# A minibinder against an ACR family protein

The surface that the binder covered on its target, an ACR family protein from Pseudomonadota, combined short helices with loops and mixed charged, polar and aromatic side chains. Target and binder were modelled together, so every structure and binding outcome described here was predicted rather than measured.

Target sequence: MLARVRACGAWALCALFAVPAWAETLPRQTVTLDDGRHEHTLYVEVARTASERARGLMERESLAENAGMLFLYDREQPSSNAYWMYKTRIPLDIAFIGGDGVIRSLRTMPPCHATSSRDCPVYPAGAPFRAALEANAGYFDAHDLAVGDRVDLSAWLAP

Starting binder: NIALFMKMLKMNEKELIEFEDKMNDLYLEELEKLDKAGDEKKIDEVEDFYREFKKMAKAVHELQQ

Co-folded model of the target and the binder:
Amino acid sequence: MLARVRACGAWALCALFAVPAWAETLPRQTVTLDDGRHEHTLYVEVARTASERARGLMERESLAENAGMLFLYDREQPSSNAYWMYKTRIPLDIAFIGGDGVIRSLRTMPPCHATSSRDCPVYPAGAPFRAALEANAGYFDAHDLAVGDRVDLSAWLAP
Amino acid sequence: NIALFMKMLKMNEKELIEFEDKMNDLYLEELEKLDKAGDEKKIDEVEDFYREFKKMAKAVHELQQ
Repeated sequence: MLARVRACGAWALCALFAVPAWAETLPRQTVTLDDGRHEHTLYVEVARTASERARGLMERESLAENAGMLFLYDREQPSSNAYWMYKTRIPLDIAFIGGDGVIRSLRTMPPCHATSSRDCPVYPAGAPFRAALEANAGYFDAHDLAVGDRVDLSAWLAP
Repeated sequence: NIALFMKMLKMNEKELIEFEDKMNDLYLEELEKLDKAGDEKKIDEVEDFYREFKKMAKAVHELQQ
């Protein structure tokens, strides 16, 4: 009967396979970071549209050790523009990066388990930025990456 | 948006939380539609409105304390 074609059944089996569409990942690309001594490779999903950026890493259960998300803007963003942790289940570090590829600000953002976005903190960039890069909390410190270090944005931002 | 602010002031905490969650979902849905349409001006307007909405929700919560 056609009802089972959707199918797996509405009861237990279909519930096991009911993965929301918003849980899908964007294609992964590589980004190179330079701490002044060594280059590091992070494997990132790239969020370019407003909706991709707004959703970010919401609902993710984990990130692989060297995985992250690169948020790209078509123009420089003001220092007051803030990132939020609404529906974000994993702790993240974020780097706010200028159009020149220089990290201008770093923040650690604990997960937010609150039901209301009002109770989730926001994290202003604190400097003008053209991109933001999210990774697991502790990533930048573990790799000796700091404000002033470089992220190679040349694949996405033309000089 | 004084009218929205006054409406939110009349909500109890449960109603406000539910309203905020609904507004968050509508915001994400609207951005997806506008991205598909390529309407950058409307995207900016929606993002501005949403930032003001979050400020209002925080203010209402503080006034109800």

The site included the target's helical stretch A50–R55, loops bearing M58, R75, W84 and Y86, and the segment T115–R118. Substitutions always refer to the binder. Each candidate was built from and compared with the working design, the best binder up to that point.

## 1. Candidate E47V

E47 lay in the binder's third helix. The starting binder had no reliable placement on the target, so its partners were unknown. After E47V, the modelled interface was plausibly less stable. The placement remained uncertain, leaving no contacts to explain the decline, and E47 stayed.

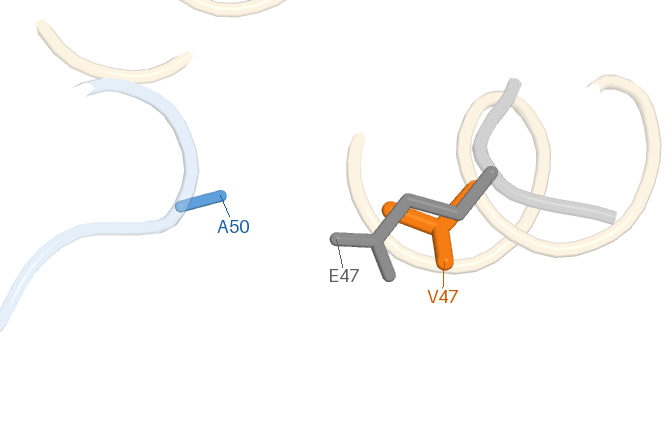
E47V near target A50, with the old side chain gray, the new one orange and target residues blue. The close-ups each come from a single predicted structure, whose polar contacts are dashed; the text counts only contacts that most of the models share.

## 2. Candidate N24F

N24, in the second helix, likewise had no assignable partners. Grafting N24F onto the starting binder greatly improved its predicted grip. The binder now took a defined position, with F24 against target M58, W84 and Y86. A phenyl ring probably suited this sulfur-containing and aromatic patch far better than a small polar amide. This became the working design.

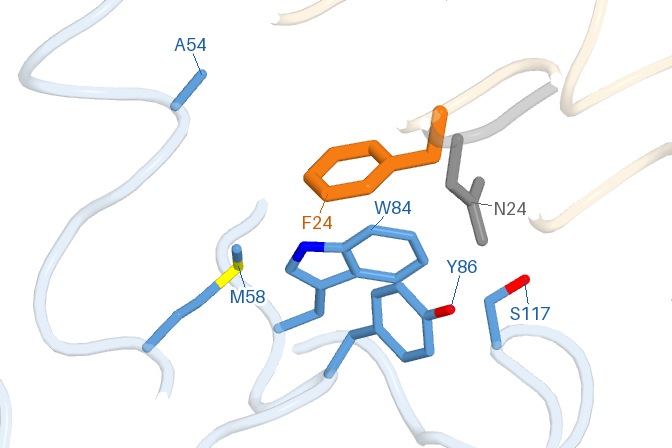
N24F with target M58, W84 and Y86.

## 3. Candidate F24M

F24M replaced the ring resting on target M58, W84 and Y86 with a flexible hydrophobic chain. Predicted affinity decreased sharply, and the binder could no longer be placed reliably. Hydrophobicity alone was apparently insufficient, perhaps because methionine lacks a flat, rigid face. F24 was retained.

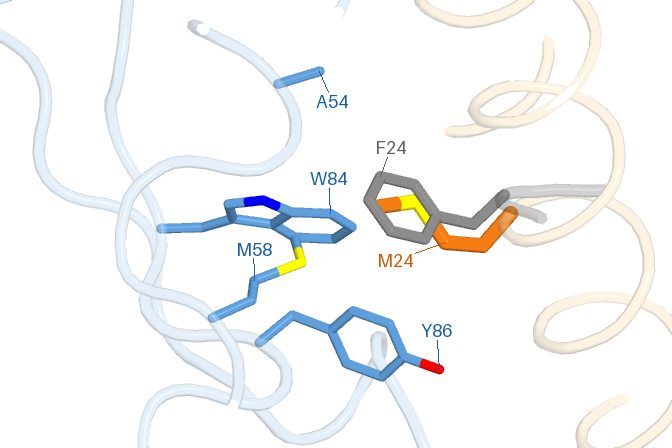
F24M beside target M58, W84 and Y86.

## 4. Candidate F24S

F24S put a small hydroxyl side chain at the same patch of target M58, W84 and Y86. Computed binding came out weaker than for the working design. S24 still met W84 and Y86 and hydrogen-bonded to target S117, while binder L28 reached M58 and W84 and binder D25 bonded to Y86. These adjustments may explain why serine cost less than methionine, but F24 stayed.

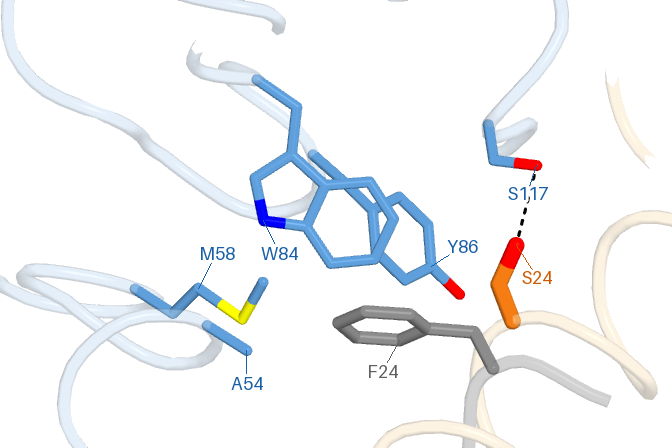
F24S with target M58, W84, Y86 and S117.

## 5. Candidate L31V+Y50W

Binder L31, in the second helix, lay against target A50 and S51, and binder Y50, in the third, grazed target W84. After L31V+Y50W, the predicted interface was much less stable, and no dependable placement remained. Either the shorter valine or the bulkier tryptophan could have spoiled the fit, and neither was kept.

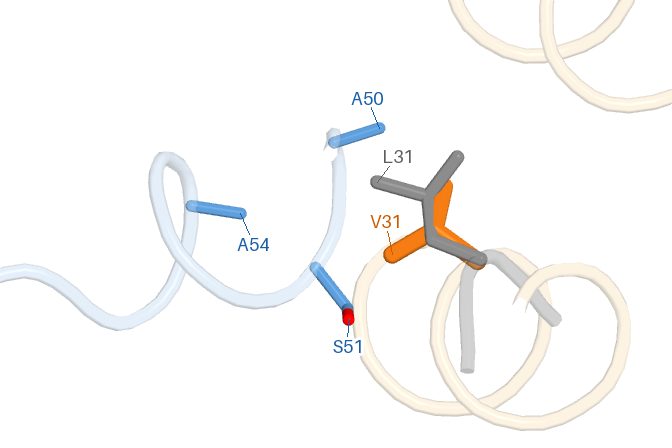
L31V beside target A50, S51 and A54.

## 6. Candidate I17Y

I17, early in the second helix, rested against target R118. Introducing I17Y loosened the modelled grip. Tyrosine lay on target T115 and S116 instead, and binder D21 lost its hydrogen bond to target S117. The large ring may have fitted poorly beside R118, and it was discarded.

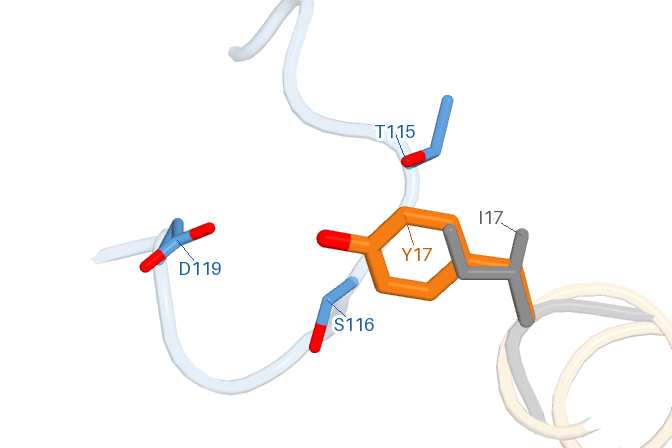
I17Y with target T115 and S116, the old binder laid onto the new pose.

## 7. Candidate I17T

I17T kept the branched shape of the isoleucine touching target R118 but shortened it and introduced a hydroxyl. Predicted affinity increased. T17 contacted target S116 and hydrogen-bonded to R118. Binder E20 gained hydrogen bonds to target S117 and the R118 backbone, while binder D21 lost its bonds to S117. Farther along, binder D35 bonded to the backbone of target A50.

A small polar residue seemed to suit this polar segment better than isoleucine or tyrosine. T17 entered the working design.

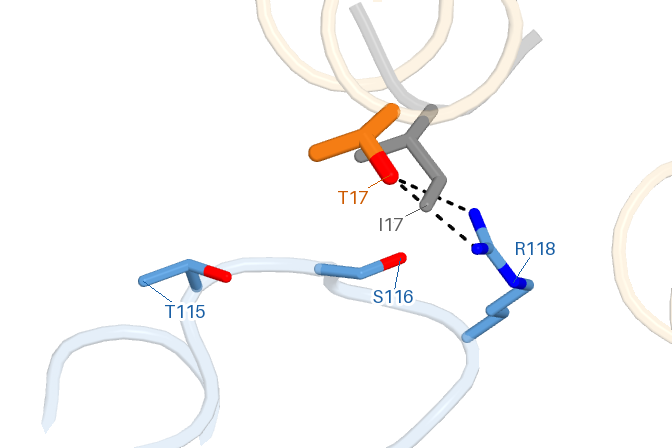
I17T with target T115, S116 and R118.

## 8. Candidate E13D+A59L+H61F

Binder E13, in the second helix, formed a salt bridge with target R118. In the third helix, H61 touched and hydrogen-bonded to that arginine, while A59 had no consistent partner. With E13D+A59L+H61F, computed binding came out stronger.

D13 only brushed R118, L59 stayed clear of the target, and F61 lay against R118. An aromatic face can interact favorably with arginine, which might have offset the lost polar bonds, but no substitution was tested separately. All three were carried forward.

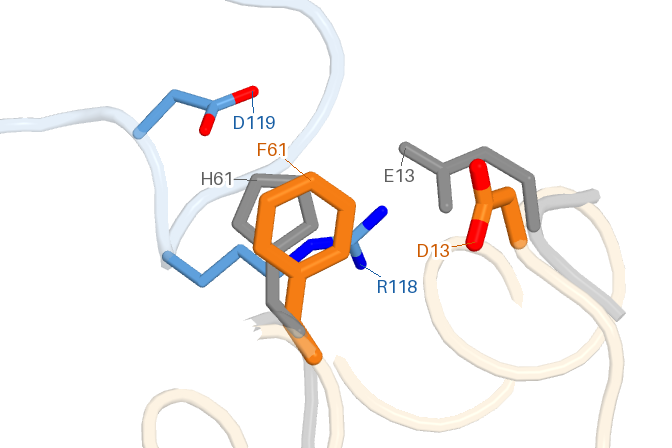
H61F and E13D near target R118 and D119.

## 9. Candidate D13Y+L16M+E20L

In the second helix, D13 and L16 lightly touched target R118, while E20 formed a salt bridge with it and hydrogen-bonded to its backbone and to target S117. After D13Y+L16M+E20L, the modelled interface was far less stable.

The binder shifted. Y13 bonded to the backbone of target T115 and S116, M16 lost steady contact, and L20 merely skimmed target W84, Y86 and S117. Binder T17 lost its hold on S116 and R118. Removing the E20 carboxylate was a likely cause, though not an isolated one. The working design stood.

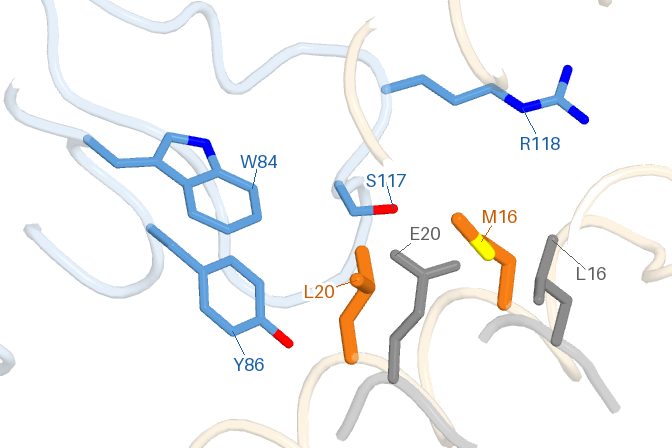
E20L and L16M with target W84, Y86, S117 and R118.

## 10. Candidate L31V

L31V, this time alone, shortened the leucine lying on target A50 and S51. Grafting it onto the working design greatly loosened the predicted grip. V31 kept both neighbors, but binder D35 lost contact with target T49, while binder F24 reached target K87 and binder Y27 reached target A54.

Those changes hardly explained so large a loss. Valine's shorter reach and lower helix propensity may have mattered, here and in candidate 5. L31 remained.

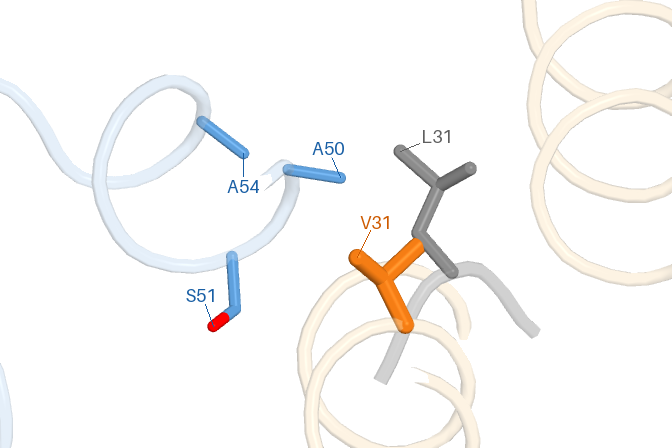
L31V against target A50, S51 and A54.

## 11. Candidate D44E

D44, in the third helix, formed a salt bridge with target R75. Following D44E, predicted affinity was essentially maintained. E44 made the same bridge, suggesting that the flexible arginine accommodated either length of acid. With no advantage gained, D44 stayed.

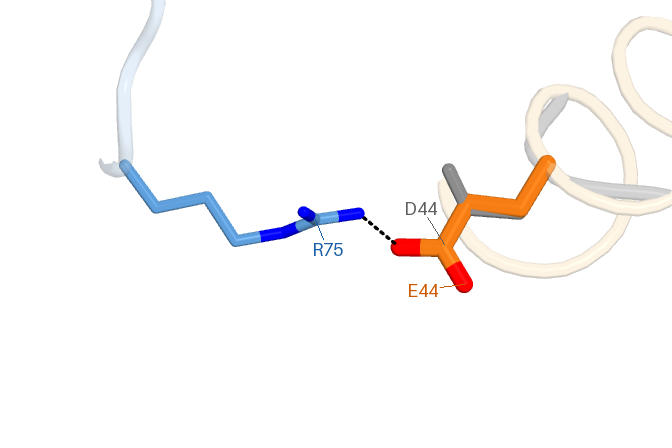
D44E with target R75, the old binder laid onto the new pose.

## 12. Candidate L28P

L28, midway along the second helix, leaned on target A54 and R55. With L28P, modelled binding came out much weaker. Proline kept those neighbors, but binder T17 lost a hydrogen bond to target S116, and binder E20 lost those to target S117 and the R118 backbone. New bonds from binder D21 and D25 did not compensate.

Proline lacks the amide hydrogen needed for helical bonding and probably distorted the main binding helix. It was not adopted.

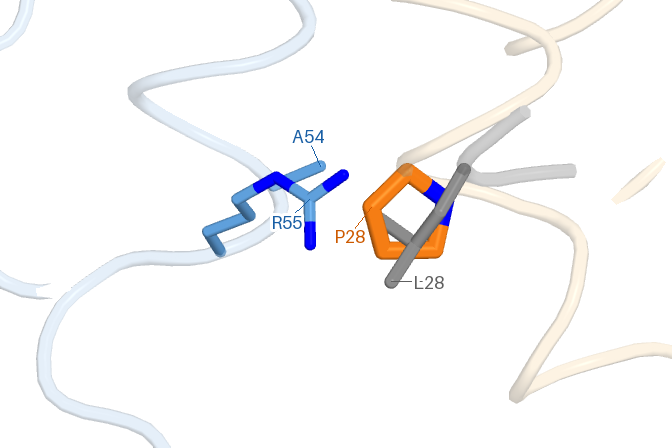
L28P beside target A54 and R55.

## 13. Candidate L16K

Binder L16 made only glancing contact with target R118. After L16K, the computed interface was plausibly less stable. Lysine brought a positive charge against the arginine, and binder T17 lost its contacts with target S116 and R118, although binder E20 gained a bond to S116. Charge repulsion was the likely problem, and L16 was kept.

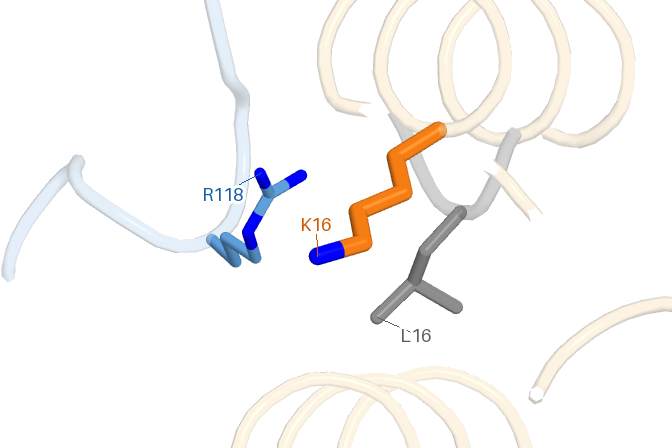
L16K next to target R118.

## 14. Candidate L16W+E20K

L16W+E20K enlarged the leucine at the edge of target R118 and reversed the charge of the glutamate bonded to R118 and S117. The pair severely weakened the predicted grip. W16 hydrogen-bonded to target S117, and K20 lay against target W84, Y86 and S117. The E20 salt bridge vanished, as did binder T17's contacts, despite new contacts elsewhere.

As in candidate 9, losing E20 accompanied a large decline, but position 16 changed both times and could have shared the blame. Neither substitution was kept.

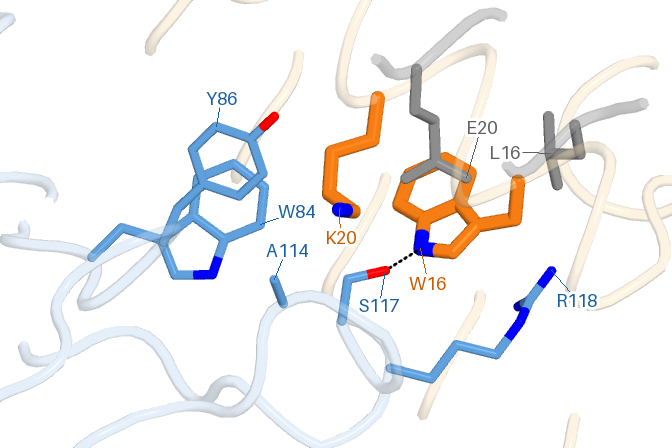
E20K and L16W with target W84, Y86, S117 and R118.

## 15. Candidate K36E+R51E

Binder K36, in the second helix, had no lasting target contact, and binder R51, in the third, just reached target N81. Following K36E+R51E, predicted affinity was about the same. Neither glutamate engaged the target, and a hydrogen bond to target S116 passed from binder T17 to E20. Both positions were probably too peripheral for charge reversal to matter much, so the working design was unchanged.

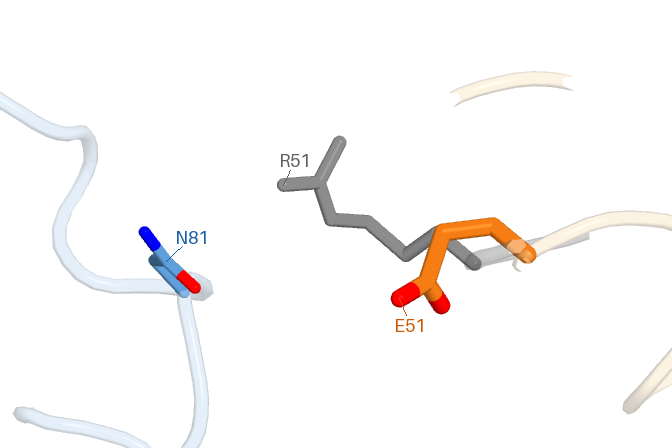
R51E near target N81.

## 16. Candidate L28Y+A57P

Binder L28 rested on target A54 and R55, and A57, late in the third helix, grazed target R118. With L28Y+A57P, computed binding came out stronger. Y28 lay across target S51 and R55, P57 sat against R118, and binder E20 gained a bond to the backbone of target S117. Binder F24 lost contact with target W84, and salt bridges from binder D25 to target K87 and binder E32 to target R55 disappeared.

Tyrosine may have offered R55 a broader face, and proline may have been easier to accommodate late in a helix than at position 28. Their contributions were not separated, and both were kept.

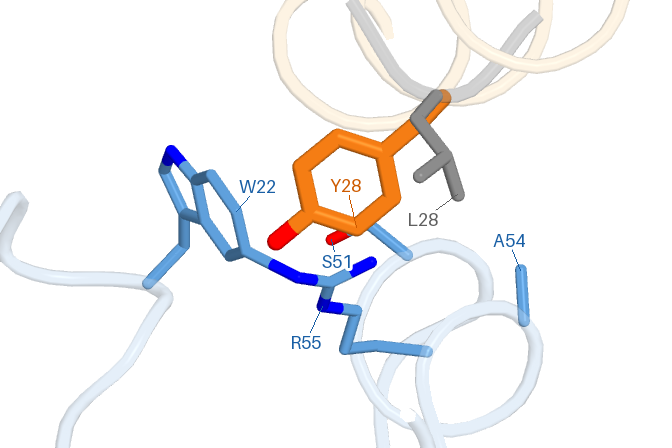
L28Y with target S51, A54 and R55.

## What the target wants from a binder

The best design overall combined E13D+I17T+N24F+L28Y+A57P+A59L+H61F. It had a confidently modelled interface and was predicted to bind far better than the starting binder.

Final binder: NIALFMKMLKMNDKELTEFEDKMFDLYYEELEKLDKAGDEKKIDEVEDFYREFKKMPKLVFELQQ

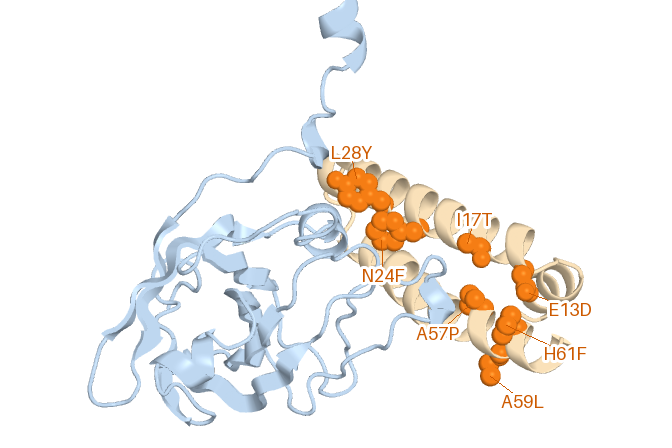
The final complex, with the target pale blue, the binder pale orange and side chains that differ from the start as orange spheres.

The predictions favored a second helix carrying phenylalanine at 24 against target M58 and Y86, and leucine at 31 against target A50 and S51. Beside target S116–R118, they favored a small hydroxyl residue at binder position 17 and, less directly, glutamate at 20. Binder D21 hydrogen-bonded to target Y86, and binder D35 to target T49–S51, though neither was varied.

Rings at binder positions 28, 57 and 61, lying on target R55 or R118, were favored only as parts of combined substitutions. Along the third helix, either acid at 44 paired with target R75, binder E47 paired with target R53, and binder Y50 and K54 covered target W84.

The predictions argued against methionine or serine at binder position 24, valine at 31, proline at 28, tyrosine at 17, a positive charge at 16 beside target R118, and combinations that removed E20.